The target is an N-acetyltransferase domain-containing protein from a marine sediment metagenome.

Target sequence: MRPTKTIYRFLEDKDRDQITKLWNATDIPKFPTSYPEIVAERDGEIIGFLAIHHNQECVLVEPMLCQGRATYWGLWHALEAIFKSIGVTNYSFRLEPHRVAHERLANSRVKKGELRSLGYYKGYMWYERAVA

Starting binder sequence: MDFEEQADKFLDLLEKVATIEDPEERLEEVEELMEEVLEEKEDAEEMLEKSDLDEDTKEEIKIYIDMLEEIIIVLFEFEEEIEKERKKKKKKK

This is the structural model for those sequences.
């Protein structure tokens, strides 16, 4: 059977080598300080992940890395289901540079009141999301 | 059906359309993509209305429709922006 469904789940120790491989395929030279907590798995391979920071004033979702653009959507849905279940009501994230379509999609949601634009900072466009 | 693979195709096309410099060419591509996305959304909505889907599959289709709706909104914005560019260009010429 040709599995086409992506599974969004918590990190497991077995995932670490594939996460390193996925990161090393990017041009970004330094692995992020926060280790991934949610992964996207397809056909036994990790194709995306995200990490969550908690600090005194905010919840920050960074980094988020995906092979496919649509995997971002699935990761956001998984993340929001988790945040709803544990009571997180607000978080921030940024978009990778050079993603014109993604920036336009996020800005459309800003117009609808679903996101708040925090503006451009250190090469990234930043947004804030209130979880209902 | 692989909704994520289809969504990747539409998002790639949206990125391509967003970078076309010639407003006449960009408008043609925007309109063509709009037709494709609207047709796909209609098909997905019909699929969701059928009652023999499990809840996980229904949720996947709803997520897909949400993405298509956002793409449609952005494409409408492109059309408005392009039309303004065309009118300004015609007046200067």
């Amino acid at each position: 059977m040709r599995p086409t469904k992506t599974i969004y789940r918590f990190l497991e120790d077995k995932d670490r080598d594939q996460i390193t491989k996925l990161w090393n395929a990017t041009d970004i030279p330094k692995f992020p300080t926060s280790y991934p907590e949610i992964v996207a798995e397809r056909d036994g391979e990790i194709i995306g992940f995200l990490a969550i920071h908690h600090n005194q004033e905010c919840v920050l979702v960074e980094p988020m890395l995906c092979q496919g653009r649509a995997t971002y959507w699935g990761l956001w849905h998984a993340l929001e289901a988790i945040f709803k279940s544990i009571g997180v009501t607000n978080y921030s994230f940024r978009l990778e540079p050079h993603r014109v379509a993604h920036e336009r999609l996020a800005n459309s949601r800003v117009k609808k009141g679903e996101l708040r634009s925090l503006g451009y900072y250190k090469g990234y466009m930043w947004y804030e999301r209130a979880v209902a | 059906m692989d909704f994520e693979e289809q969504a990747d195709k539409f998002l790639d096309l949206l990125e391509k359309v967003a970078t076309i410099e010639d407003p006449e060419e960009r408008l043609e591509e925007v309109e063509e993509l709009m037709e494709e996305v609207l047709e796909e959304k209609e098909d997905a909505e019909e699929m969701l209305e059928k009652s023999d889907l499990d809840e996980d599959t229904k949720e996947e289709i709803k997520i897909y429709i949400d993405m298509l709706e956002e793409i449609i909104i952005v494409l409408f914005e492109f059309e408005e922006e392009i039309e303004k560019e065309r009118k300004k260009k015609k007046k200067k010429k």

Every structure and binding effect described here is predicted by computation, not measured.

The first mutant carries A7V and E15W in helix 1 of the binder. The starting design has no reliable placement on the target, so neither old residue has known partners. If the binder takes on these swaps, its predicted engagement will likely be impaired. The added hydrophobic bulk leaves its placement just as uncertain, so contacts offer no explanation.

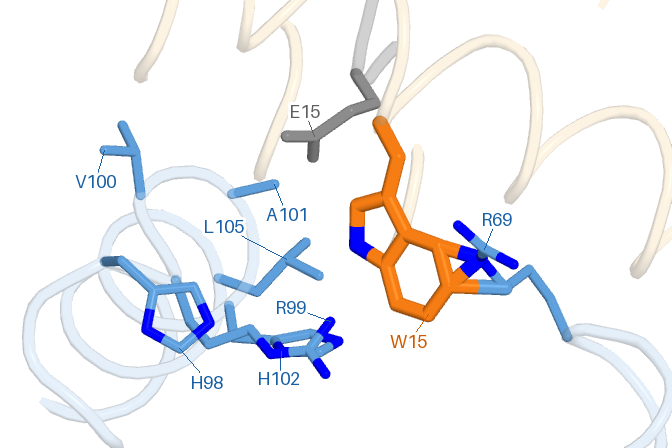
E15W near target Arg69, Val100 and Ala101, with the old side chain gray, the new one orange and target residues blue. The close-ups each come from a single predicted structure, whose polar contacts are dashed; the text counts only contacts that most of the models share.

Consider D12E in helix 1 with E70Y, V74F and F78H in helix 3, again without known partners. Relative to the starting design, predicted affinity is lowered. This mutant also fails to settle on the target, and the cause is unclear.

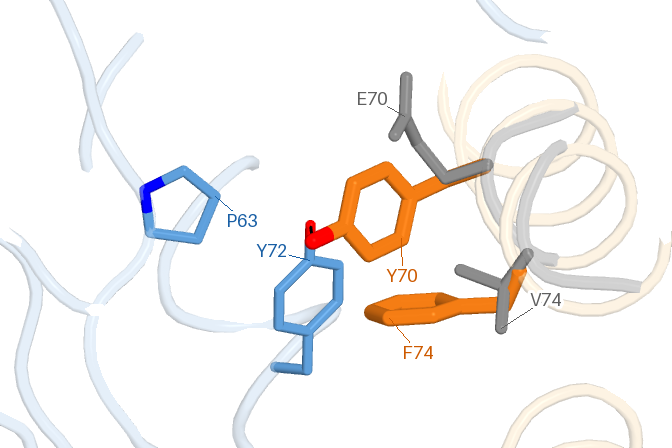
E70Y and V74F with target Pro63 and Tyr72, the old binder laid onto the new pose.

Next come D2Q, in the binder's opening loop, and L11F, in helix 1, still with no established contacts. The change seems to help predicted binding greatly. A definite pose emerges, with Phe11 nestled among the target's Arg69, Ala101, His102 and Leu105, while Gln2 finds no lasting partner. The broad ring may anchor the helix, though the swaps are not tested separately. This becomes the best design so far.

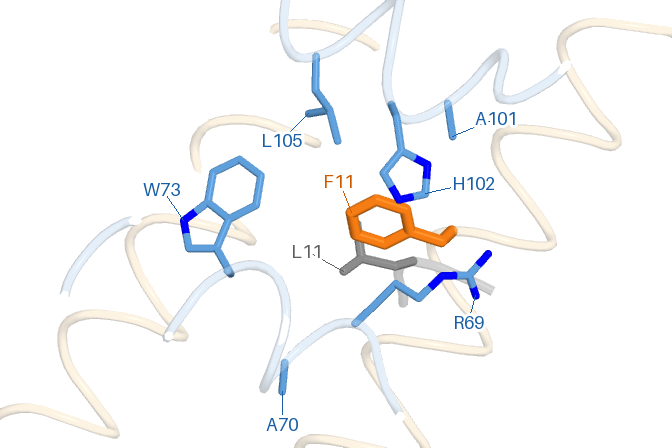
L11F with target Arg69, Ala101, His102 and Leu105.

The next mutant combines E4D, A18L, T57E and E60N. Binder Glu4 forms a salt bridge with target Arg42 and hydrogen bonds with the backbone from Arg69 to Thr71. Ala18 grazes target Val100, while in helix 3 Thr57 is free and Glu60 hydrogen-bonds to target Thr6. With these swaps, predicted engagement will likely be enhanced. Asp4 keeps the polar network on a shorter arm, Leu18 rests against Val100, Glu57 lies along target Lys5, and Asn60 bonds to the Thr6 backbone. Several small improvements in fit may add up, and all four swaps are carried forward.

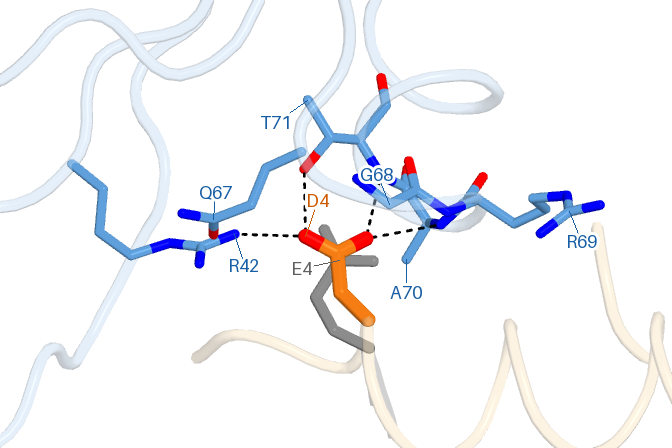
E4D with target Arg42 and the stretch from Gln67 to Thr71.

Consider F3E, D12N, D56P and I63L. Binder Phe3 and Asp12 only brush the target's Ala70 and Arg69, respectively. Asp56 lies against target Lys5 and Ile7, and Ile63 against Trp73, Gly74 and His77. Relative to the best design so far, predicted affinity is lowered. Glu3 moves to target Thr4, Asn12 and Pro56 keep the old neighbors, and Leu63 retains only His77. Poorer packing could contribute, as could removing acids near Arg69 and Lys5.

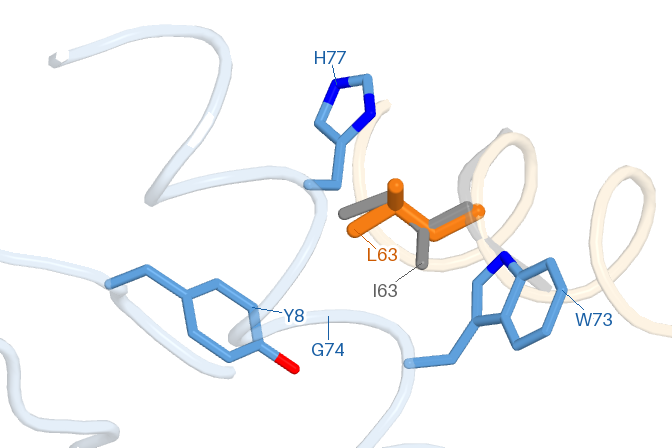
I63L with target Tyr8, Trp73, Gly74 and His77.

F3T and E85K replace the binder's loop residue that skims target Ala70 and a helix 3 residue with no regular partner. The change seems to hurt predicted binding badly. Thr3 hydrogen-bonds to target Arg2 and Thr4, but binder Met1 loses its backbone bond to Thr4 and Gln2 leaves target Arg42. Lys85 stays free. The new bonds may come at the price of a less favorable loop arrangement.

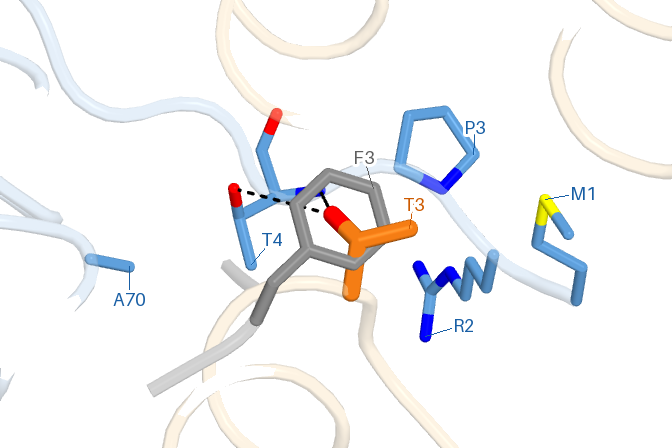
F3T with target Met1 to Thr4 and Ala70.

Another mutant pairs E57K with I63L, where binder Glu57 lies along target Lys5 and Ile63 meets Trp73, Gly74 and His77. If the binder takes on this pair, predicted engagement will likely be severely impaired. It no longer has a dependable pose. A positive charge beside Lys5 plausibly repels, perhaps compounding the poorer fit seen earlier with Leu63.

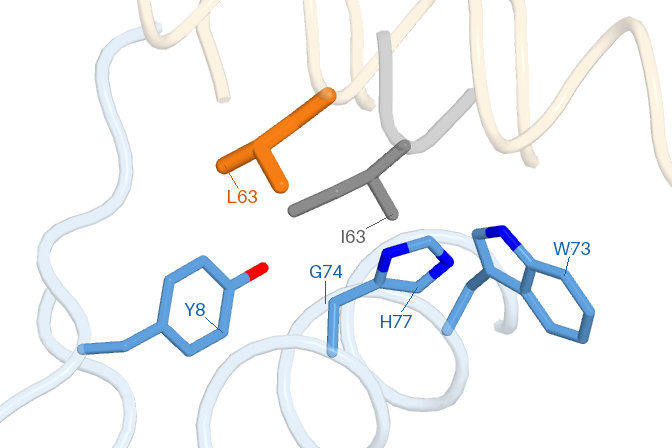
I63L beside target Tyr8, Trp73, Gly74 and His77.

Consider F11G and E77L. Binder Phe11 sits among target Arg69, His102 and Leu105, and Glu77, in helix 3, hydrogen-bonds to target Ser108. Predicted affinity is sharply lowered, and the placement becomes uncertain. Glycine removes the ring and tends to loosen helices, while leucine's side chain cannot form hydrogen bonds, so either could be responsible.

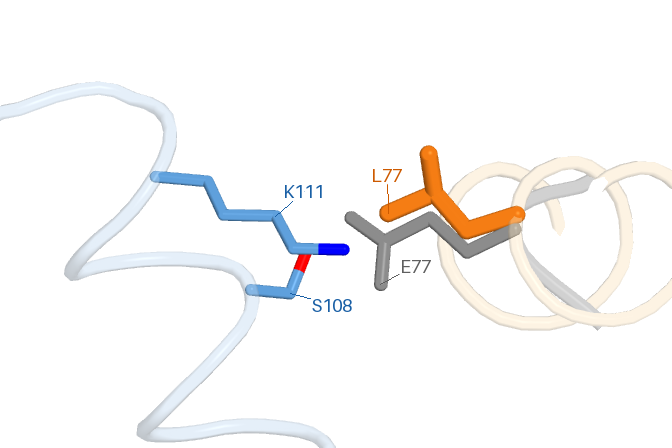
E77L with target Ser108 and Lys111, the mutant laid onto the earlier design's pose.

Now take Q2L, L14M, D56H and I63F. Binder Gln2 bonds to target Arg42, Leu14 touches Ala101, Asp56 meets Lys5 and Ile7, and Ile63 covers Trp73, Gly74 and His77. The change seems to do next to nothing for predicted binding. Leu2 shifts to the target's Met1, Met14 and His56 keep the same partners, and Phe63 trades Trp73 for Tyr8. Gains and losses may cancel, and the swaps are not kept.

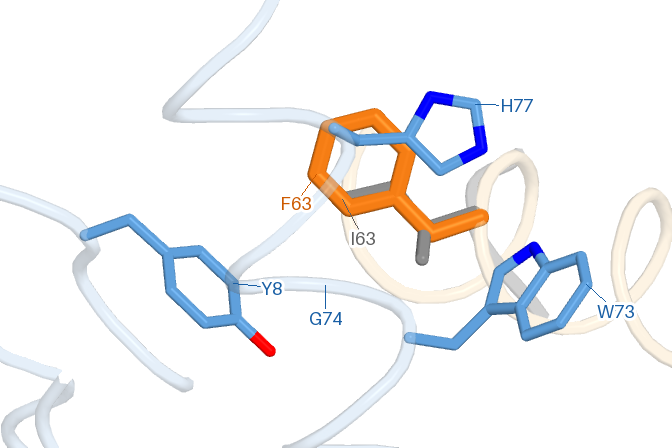
I63F with target Tyr8, Trp73, Gly74 and His77.

D54R and N60Y alter the binder's loop aspartate, which forms a salt bridge with target Lys5, and the asparagine bonded to the target's Thr6 backbone. With these swaps, predicted engagement will likely be greatly impaired. Arg54 puts positive charge next to Lys5, and Tyr60 abandons Thr6 for target Pro3 and Arg42. Repulsion and the bulky ring probably disturb the grip on the target's N-terminal segment.

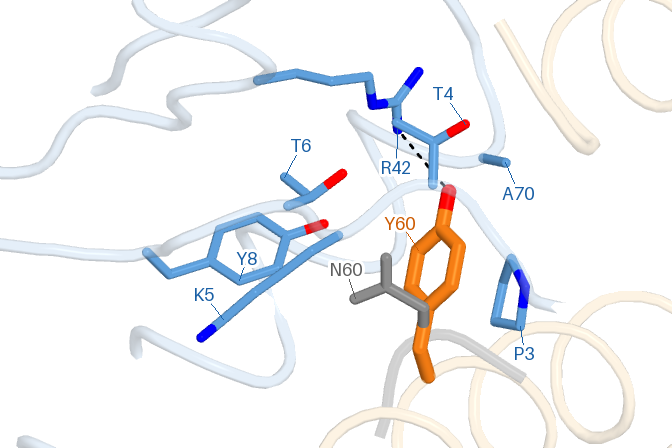
N60Y with target Pro3, Lys5, Thr6 and Arg42.

Consider V30T and E70D. Binder Val30, in helix 2, has no steady role at the interface. Glu70 leans on target Trp73 and pairs with Lys112, but also lies near the like-charged Glu114. Predicted affinity is neither appreciably raised nor lowered. Thr30 remains uninvolved, and the shorter Asp70 hydrogen-bonds to Trp73, giving up both the attraction and the repulsion. The trade appears even, and the best design so far stays.

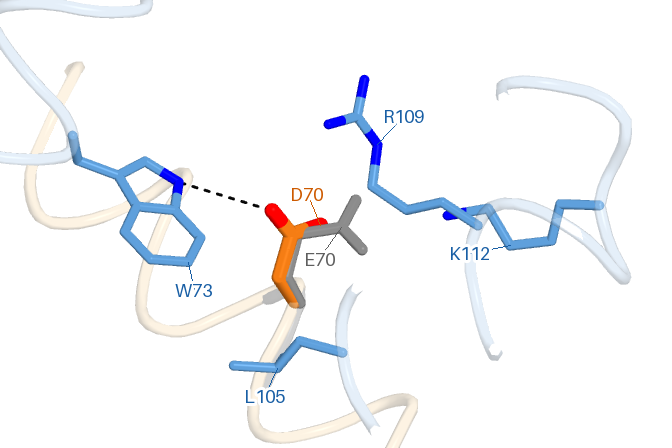
E70D with target Trp73, Leu105, Arg109 and Lys112.

The following mutant has M1F, F3V, D66R and M67I. Binder Met1 makes a backbone bond to target Thr4, and Phe3 grazes Ala70. In helix 3, Asp66 hydrogen-bonds to target Trp73 and Met67 rests against it. The change seems to hurt predicted binding. Phe1 and Val3 add contacts along the target's N-terminus, and Ile67 adds Ala70. Arg66 loses the Trp73 bond and pairs with target Glu114, but approaches Arg109. That repulsion, or binder Asp4 losing its bond to the Arg69 backbone, may outweigh the additions.

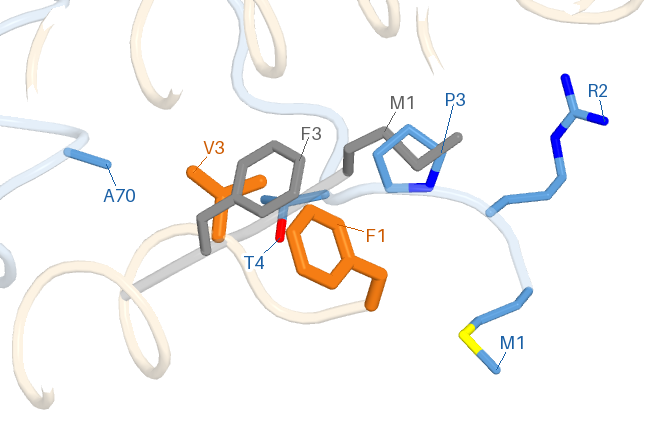
M1F and F3V with target Met1 to Thr4 and Ala70, the old binder laid onto the new pose.

F11H, E15Q, L18Q and N60H come together next. Binder Phe11 contacts target Arg69, His102 and Leu105, Glu15 bonds to the Val100 and Ala101 backbone, Leu18 touches Val100, and Asn60 holds Thr6. If the binder takes on this set, predicted engagement will likely be severely impaired. No trustworthy pose remains. Making positions 11 and 18 more polar may weaken the hydrophobic face of helix 1, though the other swaps could share the blame.

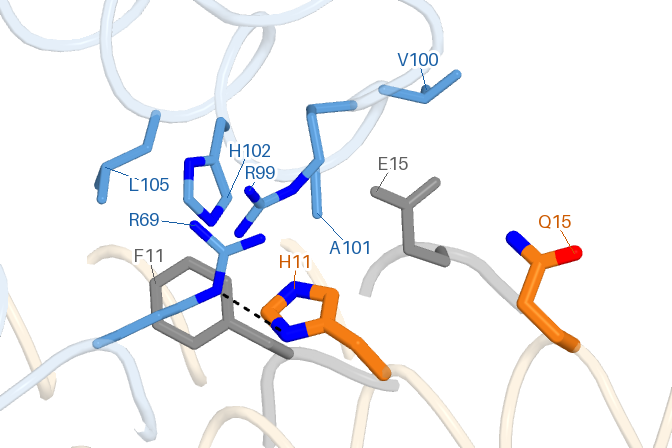
F11H and E15Q with target Arg69, Val100, Ala101, His102 and Leu105.

Consider D54Q and E77L, at the binder acids that engage target Lys5 and Ser108, respectively. Relative to the best design so far, predicted affinity is much lowered. Gln54 hardly reaches Lys5, and Leu77 lies against Ser108 and Lys111 without the hydrogen bond. Each position has now been changed in two costly mutants, suggesting that these acids matter, though neither is tested alone.

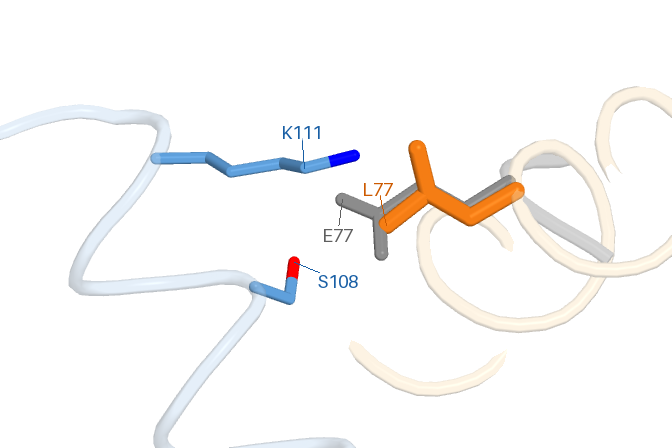
E77L with target Ser108 and Lys111.

A7G and E81K affect binder Ala7, tucked against target Arg69 and Ala70, and Glu81, which forms a salt bridge with target Arg104. The change seems to hurt predicted binding. Gly7 keeps only a faint contact with Arg69, and Lys81 has no partner. Losing a snug methyl group and a complementary charge are both plausible causes.

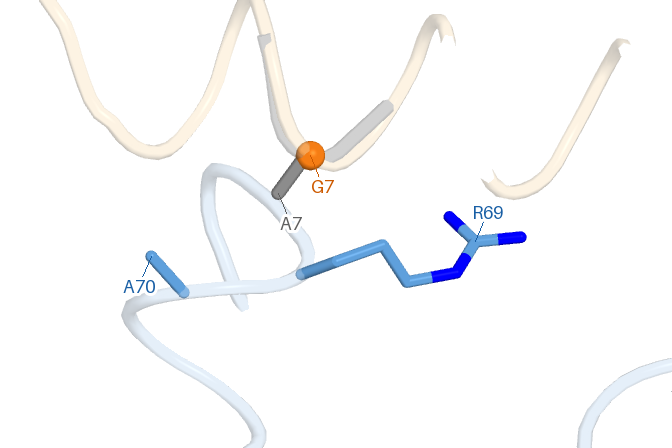
A7G with target Arg69 and Ala70.

In helix 3, F76K and F78L replace one ring that makes no regular target contact and another that lies against target Arg104. With this pair, predicted engagement will likely be enhanced. Lys76 stays off the target and Leu78 keeps the Arg104 contact. Binder Leu18 now reaches Arg104, Glu77 forms a salt bridge with it, and Phe11 gains target Trp73, although Glu15 loses its bonds to the target backbone. The slimmer leucine may let neighbors close around Arg104, but Lys76 could contribute indirectly. This becomes the best design so far.

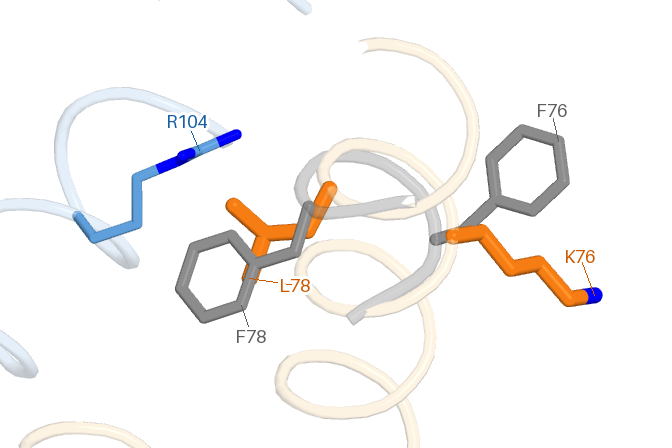
F78L and F76K with target Arg104.

Consider L14I, L18Y, D66T and L78S. Binder Leu14 touches target Ala101, Leu18 spans Val100 and Arg104, Asp66 bonds to Trp73, and Leu78 flanks Arg104. Predicted affinity is lowered. Ile14 and Thr66 keep their partners and Tyr18 adds a hydrogen bond to Arg104, but Ser78 scarcely reaches it. Binder Phe11 and Ile63 also slip off Trp73. Reduced packing probably costs more than the new bonds return.

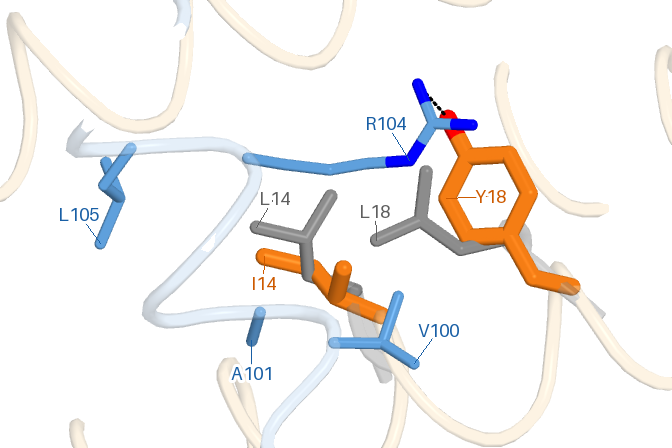
L18Y and L14I with target Val100, Ala101, Arg104 and Leu105.

Another set is E15K, I63M, I73F and E77D. Binder Glu15 now only skims target His98, Val100 and Ala101, and Ile73 brushes Ser108 and Lys112. Ile63 meets target Trp73, Gly74 and His77, while Glu77 engages Arg104 and Ser108. The change seems to hurt predicted binding. Lys15 and Phe73 make firmer contacts, and Asp77 pairs with Arg104 and Lys111 but loses Ser108. Met63 trades Trp73 for Tyr8, and binder Phe11 also leaves Trp73. These losses may matter, although Phe63 made the same trade in a mutant with no net penalty.

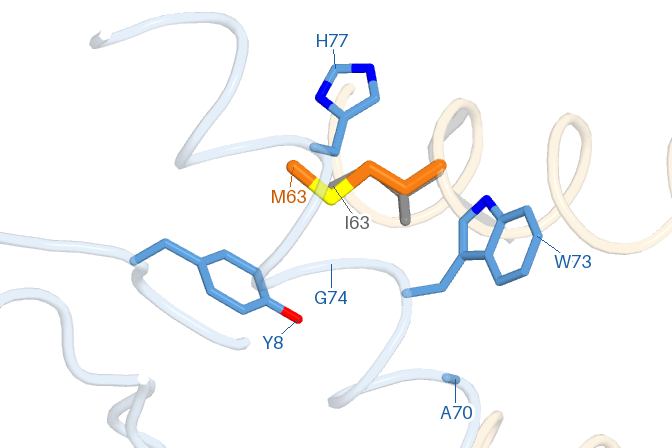
I63M with target Tyr8, Ala70, Trp73, Gly74 and His77.

L14F and E57H replace binder Leu14, against target Ala101, and Glu57, along target Pro3 and Lys5. If the binder takes on these swaps, predicted engagement will likely be impaired. His57 adds a bond to the Pro3 backbone but removes an acid beside Lys5. Phe14 reaches target Arg104, while binder Glu77 and Leu78 lose it and Phe11 loses Trp73. The larger ring may displace better partners.

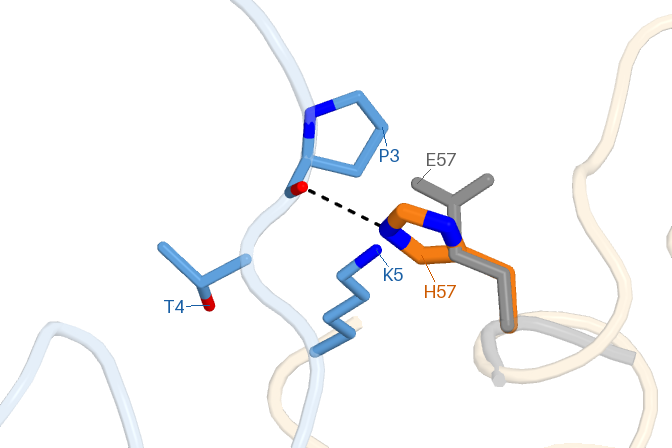
E57H with target Pro3, Thr4 and Lys5.

The best design overall carries D2Q, E4D, L11F, A18L, T57E, E60N, F76K and F78L. It has a confidently modelled interface and is predicted to bind far better than the starting design.

Final binder sequence: MQFDEQADKFFDLLEKVLTIEDPEERLEEVEELMEEVLEEKEDAEEMLEKSDLDEDEKENIKIYIDMLEEIIIVLKELEEEIEKERKKKKKKK

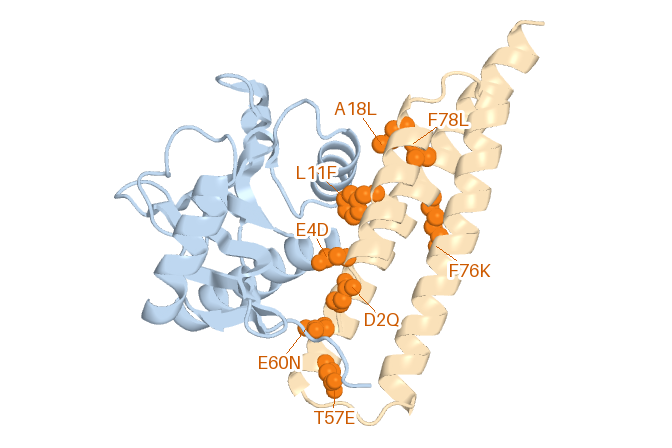
The final complex, with the target pale blue, the binder pale orange and side chains that differ from the start as orange spheres.

Against this target, the predictions favor a hydrophobic center bordered by acids, though every mutant combines swaps and individual roles remain inferred. On binder helix 1, they favor phenylalanine at 11, among target Arg69, Trp73, His102 and Leu105, supported by alanine at 7 and leucines at 14 and 18. On helix 3, Ile63 and Met67 cover target Trp73, Asp66 hydrogen-bonds to it, and Val74 and Leu78 flank Arg104. Position 70 appears to accept either acid.

Around that center, the favored design answers the target's positive charges: Asp4 meets Arg42 and the nearby backbone, Asp8 and Asp12 meet Arg69, Asp54, Asp56 and Glu57 surround Lys5, and Glu77 and Glu81 meet Arg104. The binder's Met1 and Gln2 bond to the backbone of target Thr4, and its compact Asn60 to that of Thr6.

The predictions argue against positive charges at binder positions 54, 57, 66 and 81, glycine at 7 or 11, histidine at 11, leucine at 63 or 77, and rings at 14 or 60. They also discourage adding contacts that displace the existing partners of target Lys5 and Arg104.